The nanobody covers a mostly helical face of its target, a carrier domain-containing protein, along with the loop near the target's N-terminus. This surface mixes hydrophobic patches with charged side chains.

Target: MTTHELTTDALTAEVIALVQRTAPDLEGDIDADSSFEELGMDSLTRVDLLAAVEKNYSLSVPDETVAELLRVRDVVAFLATAKAEV

Starting nanobody: QVQLVESGGGLVQAGDSLRLSCAASGRGADNYHRAWFRQAPGKEREFVAAILRLAGTTYYADSVRGRFTISKDNAKNTVNLRMNSLKSEDTAIYYCAAISVLRKYLSDEDEAFDYWGQGTQVTVSS

Predicted structure:
């Protein structure tokens, strides 16, 4: 029992859930490679997603980092290296 | 600090159902995925079930899959474990545990979990 389904990428699943809550009208499967632009997210929705990320993880995203968050996996990578504000 | 408090344990007969609850409180308490572990006398603590905070994805140990259901009540910041078709082998102290939502990968190893409840006893008589 050293390998279990719990070794799957939980943070990616969490970010996908957040995207779906922020933009519930998106169609199709969302995965780590999904681009926010290709999903059809307008700039207001992307701002809403950023705010949701900051709220749900109790952290701030630096302005220069915002421009780098183009796909689901970019958000995952940022969160995986971030520390929650306490 | 995050505090976890289990409830709902007791003495039941084989075949019965029981529901455990784990209430979380304290600063940052909603920033964690929750899991249940159990420890039978003389055995190592073992993973039972987990639920992701936002996605709600559930995971189960093979020994309980199909019989136990983990769920959450976000309004109360509470995670429940409904245990059906209980067997004597399910006799154990059941612990609620919390692991940071910032971890990329989850593990079924108890060393990975940040916070633990005091446990609640479940005894299944045959």
């Amino acid at each position: 029992m050293t390998t279990h389904e719990l070794t799957t990428d939980a943070l990616t699943a969490e970010v996908i859930a957040l995207v779906q809550r922020t933009a519930p009208d998106l169609e199709g499967d969302i995965d780590a490679d999904s681009s926010f632009e290709e999903l059809g997210m307008d700039s207001l929705t992307r701002v809403d997603l950023l705010a949701a990320v900051e709220k749900n993880y109790s952290l701030s995203v630096p302005d220069e980092t915002v421009a780098e968050l183009l796909r689901v996996r970019d958000v995952v990578a940022f969160l995986a290296t971030a520390k929650a504000e306490v | 600090q995050v505090q976890l408090v289990e409830s709902g344990g007791g003495l039941v007969q084989a075949g019965d159902s029981l529901r455990l609850s784990c209430a979380a409180s304290g600063r940052g308490a909603d920033n964690y995925h929750r899991a249940w572990f159990r420890q039978a006398p003389g055995k190592e603590r073992e993973f039972v079930a987990a639920i992701l905070r936002l996605a709600g994805t559930t995971y189960y140990a093979d020994s309980v899959r199909g019989r136990f259901t983990i769920s959450k009540d976000n309004a109360k910041n509470t995670v429940n474990l409904r245990m059906n078709s209980l067997k004597s082998e399910d006799t154990a102290i059941y612990y609620c545990a919390a692991i940071s939502v910032l971890r990329k990968y989850l593990s079924d190893e108890d060393e990975a979990f940040d916070y633990w409840g005091q446990g609640t006893q479940v005894t299944v008589s045959s």

Residues are numbered sequentially along each chain, not by an antibody scheme, and all mutations are in the nanobody. Every structure and every effect of a mutation is computed rather than measured.

## Trial 1: positions 31 and 54

Q: What does N31->D + L54->G do to the starting design?

A: Computed binding falls sharply, and no reliable pose emerges. In CDR1, N31 only grazes target N56 and S58. In CDR2, L54 rests on target E14 and hydrogen-bonds through its backbone to E14 and R21. Glycine removes that side chain and may loosen the loop, but neither mutation is tested alone.

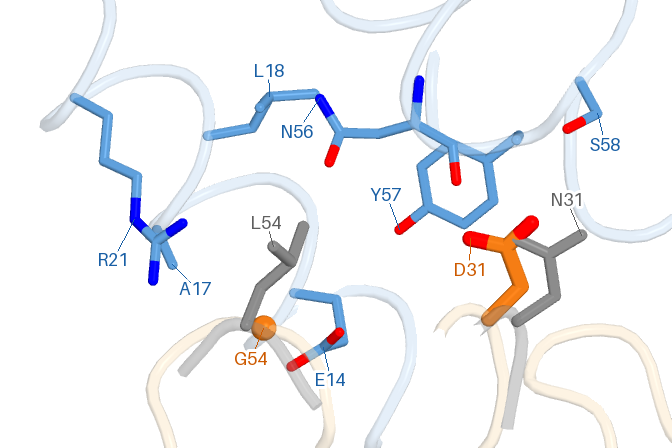
N31->D + L54->G laid onto the earlier pose near target E14, R21 and N56, with old side chains gray, new ones orange and target residues blue. Each close-up shows one of several predicted models, with close polar atoms joined by dashes; the text counts only contacts that most of the models share.

## Trial 2: position 52

Q: How does L52->R fare?

A: It underperforms badly in silico, with no dependable pose. L52 in CDR2 sits against target A10, a small nonpolar contact that probably cannot accommodate a long, charged arginine.

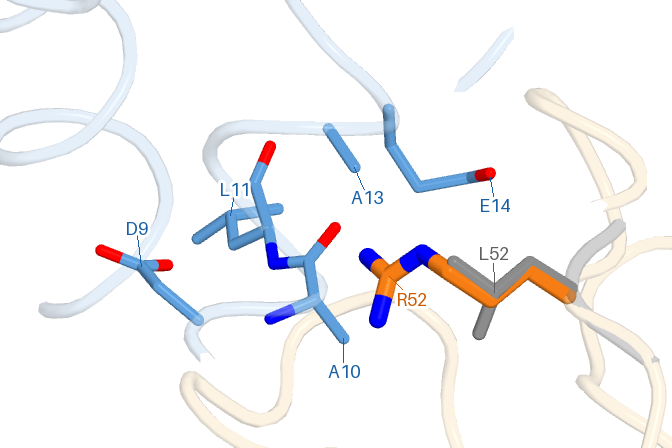
L52->R laid onto the earlier pose beside target A10 and E14.

## Trial 3: position 103

Q: Does R103->I matter?

A: Computed binding holds about level, so the starting design remains the current lead. Arginine at this CDR3 position brushes target L11, and isoleucine brushes A10 and L11. Neither seems to contribute much.

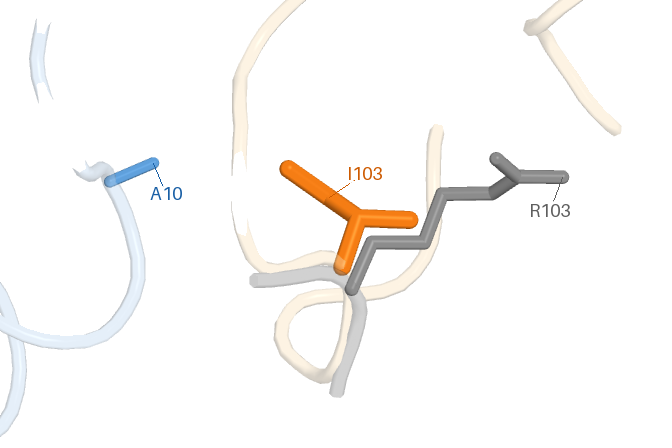
R103->I beside target A10.

## Trial 4: position 104

Q: What comes of K104->Y?

A: The variant underperforms in silico. K104 in CDR3 forms a salt bridge with target D9. Tyrosine hydrogen-bonds to D9, lies against L11 and V76, and keeps the backbone bonds to A10 and L11, while the nanobody's Y105 loses contact with D9. The added packing apparently does not repay the lost charge pair.

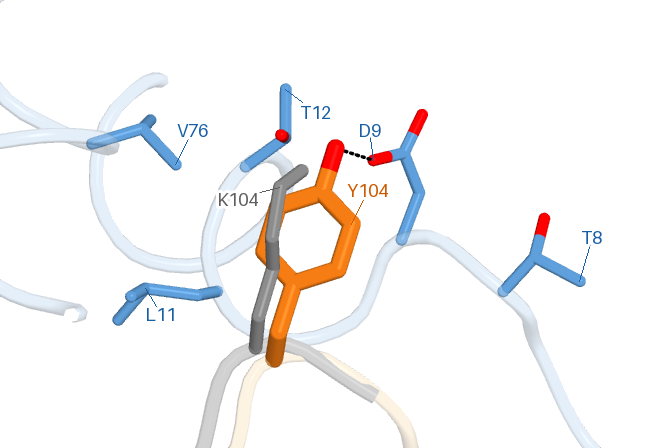
K104->Y among target D9, L11 and V76.

## Trial 5: position 59

Q: What is the effect of Y59->H?

A: Computed binding is essentially unchanged, and tyrosine stays. Y59 in CDR2 leans on target L6. Histidine keeps that contact, reaches T7 and hydrogen-bonds to the L6 backbone. Meanwhile the nanobody's R103 comes close to the similarly charged target K83, which may offset any gain.

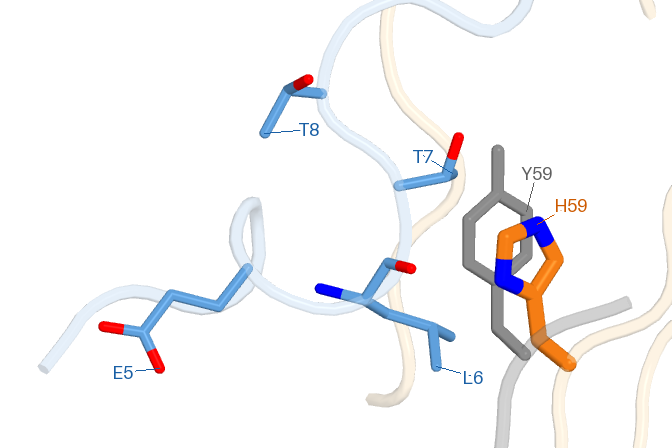
Y59->H beside target L6 and T7.

## Trial 6: position 107

Q: How does S107->T compare?

A: It outperforms in silico and becomes the current lead. Serine at this CDR3 position skims target L6, and threonine skims both L6 and T7. Such light contacts do not explain the gain, though the branched side chain may steady the loop.

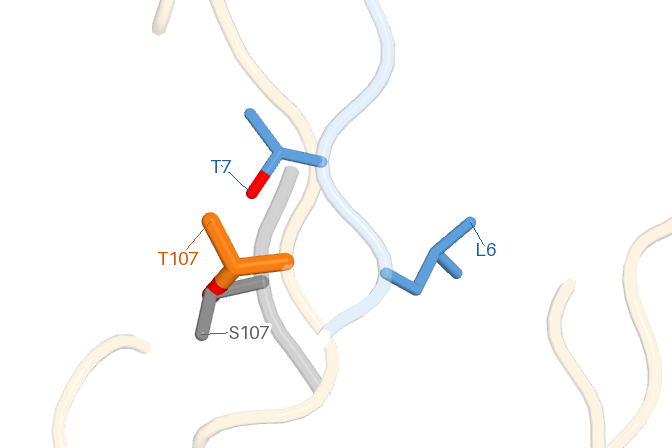
S107->T next to target L6 and T7.

## Trial 7: positions 53 and 55

Q: What happens with R53->S + A55->M?

A: Computed binding drops steeply. In the current lead, R53 of CDR2 forms a salt bridge with target E14 and a hydrogen bond to the N56 backbone. Serine is too short for either. Methionine keeps alanine's contacts with target A13 and E14 and also reaches A17. Losing the arginine is a plausible cause, but the pair is not separated.

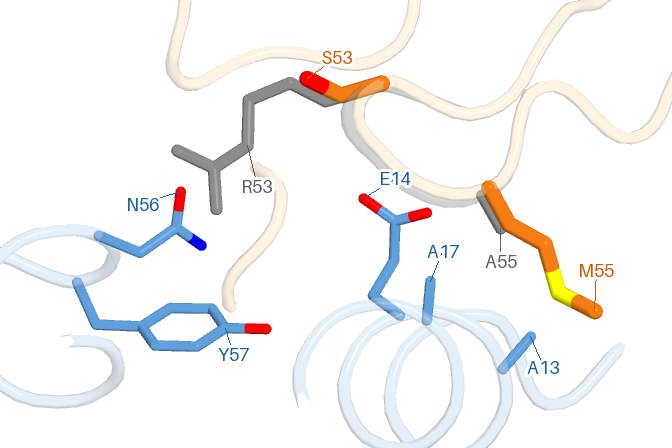
R53->S + A55->M near target A13, E14, A17 and N56.

## Trial 8: positions 105 and 108

Q: Where does Y105->G + D108->K leave the design?

A: Computed binding goes up, and both CDR3 mutations join the current lead. Y105 lies on target T7 and D9, whereas glycine only brushes the area. D108 contacts target E5 and hydrogen-bonds to L6, whereas lysine pairs backbones with H4 and rests on H4 and L6.

Nearby, the nanobody's L106 gains a backbone bond to target L6, and K104 shifts its packing from target D9 to A80. Glycine may let the loop settle, and lysine may suit the acidic surroundings, but the credit cannot be divided.

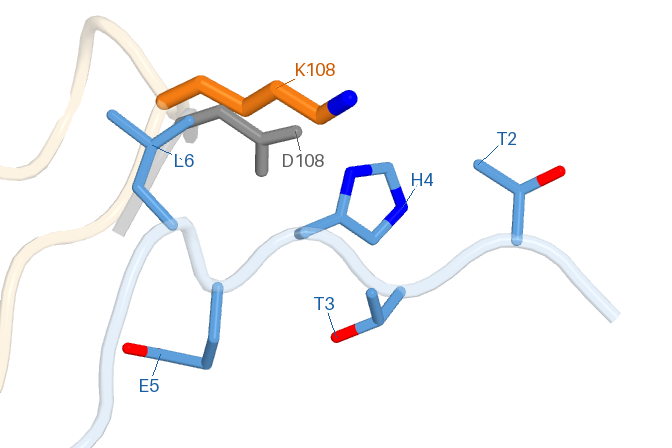
D108->K beside target H4, E5 and L6.

## Trial 9: positions 54 and 55

Q: What does L54->F + A55->G bring?

A: The pair underperforms heavily in silico and yields no trustworthy pose. L54 fits against target E14 and L18, A55 touches A13, and both backbones hydrogen-bond to E14. A bulky ring next to a flexible glycine could disturb this CDR2 arrangement, though either might be responsible.

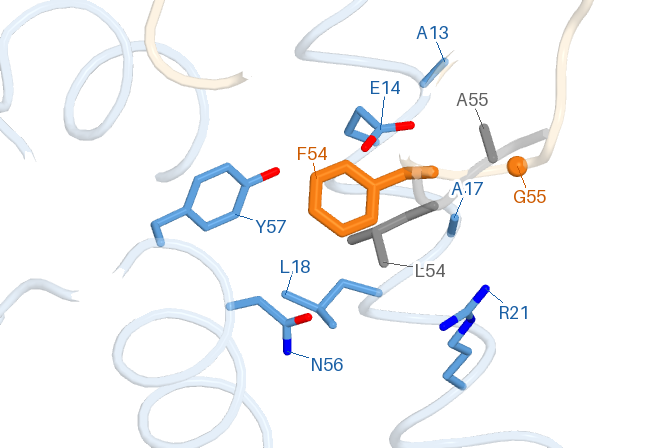
L54->F + A55->G laid onto the earlier pose near target A13, E14 and L18.

## Trial 10: positions 27 and 107

Q: How does the design respond to R27->I + T107->V?

A: Computed binding goes far down, and the pose becomes uncertain. R27 in CDR1 has no steady target contact, while T107 now hydrogen-bonds to the backbone of target H4. Valine has threonine's shape without its hydroxyl, so that bond may matter. An indirect effect of R27->I remains possible.

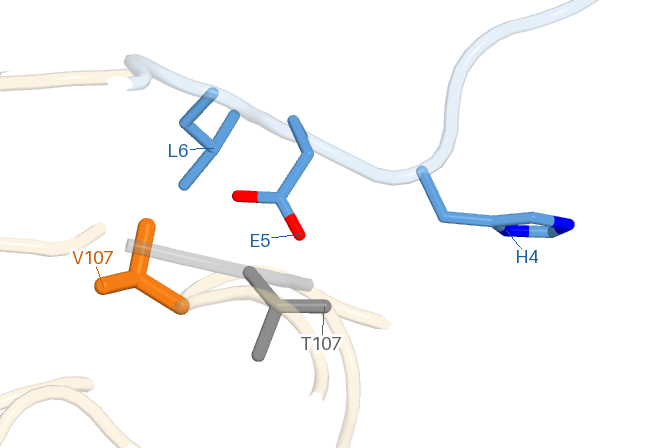
T107->V laid onto the earlier pose near target H4, E5 and L6.

## Trial 11: position 104

Q: What follows from K104->D?

A: Computed binding goes down. Aspartate keeps the backbone bonds to target A10 and L11 and forms a salt bridge with K83, but loses lysine's contact with A80. Together with the tyrosine result, this suggests that a long, flexible, positive side chain suits this spot near target D9.

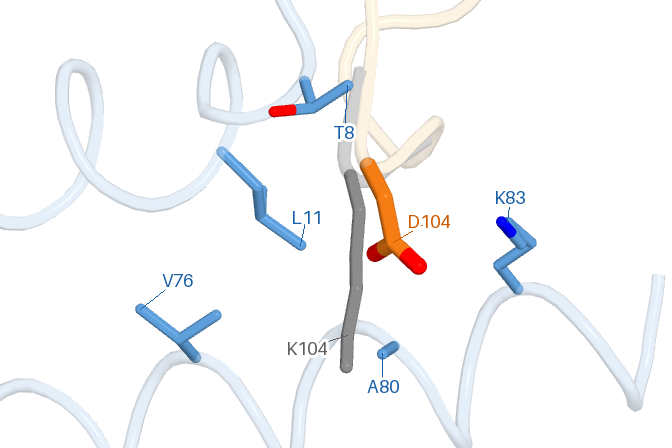
K104->D among target L11, A80 and K83.

## Trial 12: positions 54 and 106

Q: How does L54->Y + L106->I perform?

A: It underperforms by a wide margin in silico, without a credible pose. Tyrosine puts a large ring where L54 meets target E14 and L18. In CDR3, L106 rests on target L6 and pairs backbones with L6 and T7, a fit that isoleucine's different branching could upset. The two effects cannot be told apart.

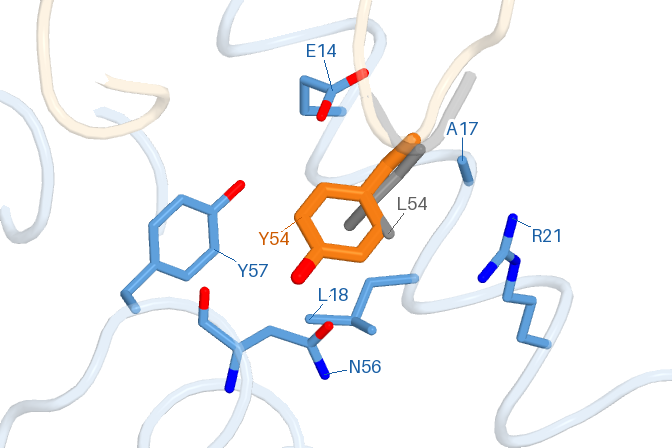
L54->Y laid onto the earlier pose near target E14, L18 and R21.

## Trial 13: position 106

Q: What does L106->T do?

A: Computed binding plunges, and no pose can be trusted. Threonine offers target L6 less hydrophobic surface than leucine does. Like isoleucine, it also branches next to the backbone, which may hinder the pairing with target L6 and T7.

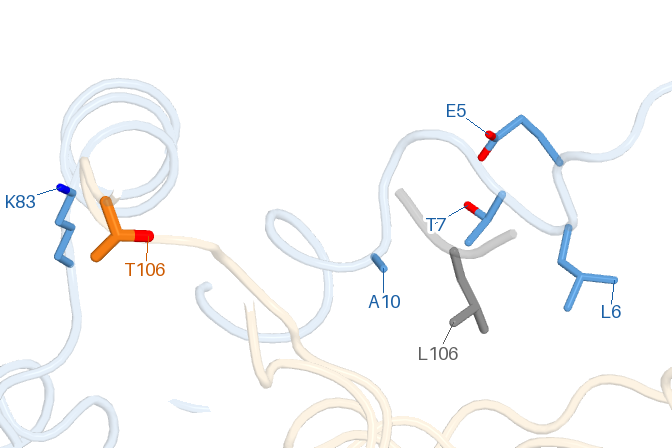
L106->T laid onto the earlier pose beside target L6 and T7.

## Trial 14: position 54

Q: What is the result of L54->M?

A: The variant underperforms severely in silico. Methionine keeps the backbone bond to target E14 and touches A17, L18, R21 and N56. However, leucine's packing on E14 and backbone bond to R21 disappear, as does a hydrogen bond from the nanobody's E109 to target H4. Leucine's shape seems to matter beyond its hydrophobicity.

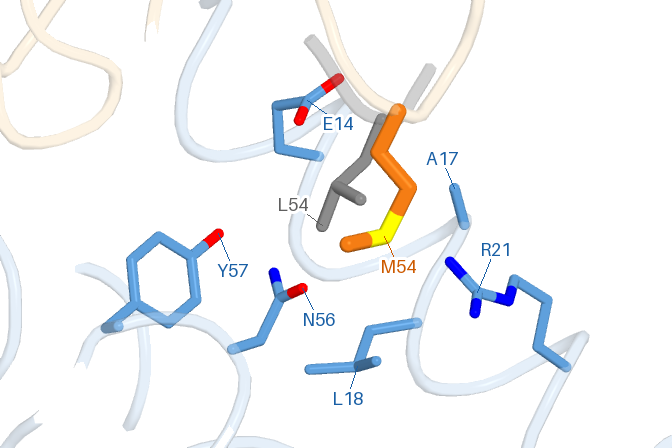
L54->M among target E14, A17, L18, R21 and N56.

## Trial 15: position 102

Q: What changes with L102->F?

A: Computed binding rises, making this the current lead. L102 in CDR3 contacts target Y57 and L79, and phenylalanine extends the contact to L59 and K83. The nanobody's R53 also gains a hydrogen bond to target Y57, and L54 reaches target N56. The larger ring probably fills this mostly hydrophobic patch more completely.

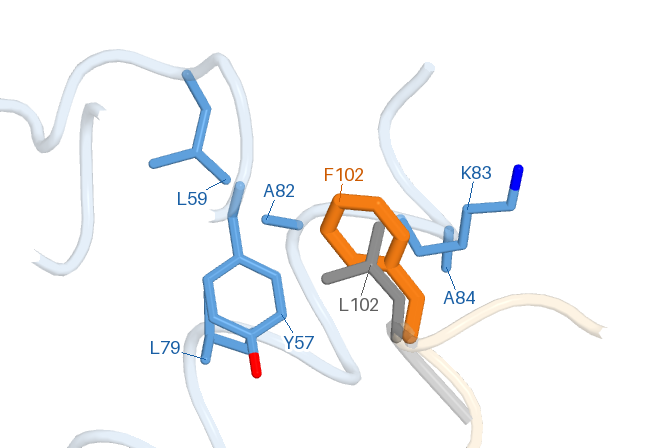
L102->F among target Y57, L59, L79 and K83.

## Trial 16: positions 52 and 54

Q: How does L52->Y + L54->N turn out?

A: It underperforms greatly in silico, leaving no reliable pose. Tyrosine may crowd target A10, as arginine may have done. Asparagine puts a polar group where leucine lies against target E14, L18, R21 and N56. Either could account for the loss.

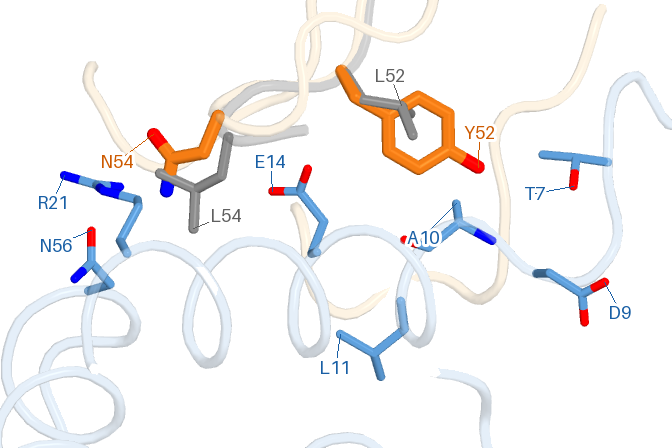
L52->Y + L54->N laid onto the earlier pose near target A10, E14, R21 and N56.

## What this target wants

The best design carries L102->F + Y105->G + S107->T + D108->K. It far outperforms the start in silico, and its predicted interface is confident.

Final nanobody: QVQLVESGGGLVQAGDSLRLSCAASGRGADNYHRAWFRQAPGKEREFVAAILRLAGTTYYADSVRGRFTISKDNAKNTVNLRMNSLKSEDTAIYYCAAISVFRKGLTKEDEAFDYWGQGTQVTVSS

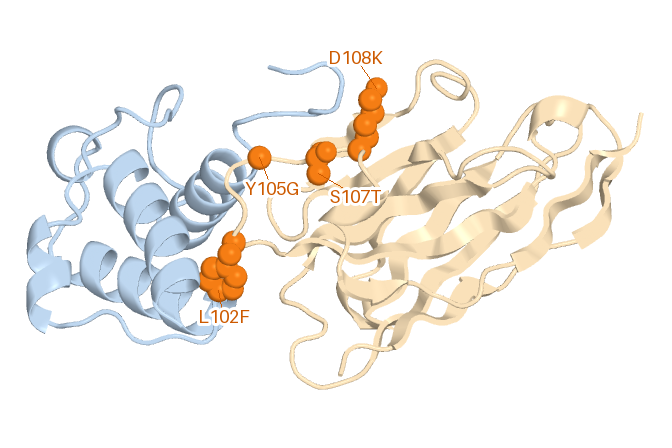
The final complex, with the target pale blue, the nanobody pale orange and side chains that differ from the start as orange spheres.

In CDR2, the predictions favor keeping leucine at 52 against target A10 and leucine at 54 against target E14 and L18. They also favor the starting R53 and A55, which hydrogen-bond or pair charges with target E14, although these were changed only in combinations.

In CDR3, they favor an aromatic ring at 102 for the patch around target Y57, L59 and L79, lysine at 104, and leucine at 106 on target L6. Threonine at 107 and the combination of G105 with K108 suit the target's N-terminal loop, which the nanobody holds largely through backbone hydrogen bonds. Positions 59 and 103 each tolerate the one substitution tried.

The predictions argue against replacing the leucines at 52, 54 and 106, even with methionine at 54, and against tyrosine or aspartate at 104. A new contact or salt bridge does not by itself raise computed binding.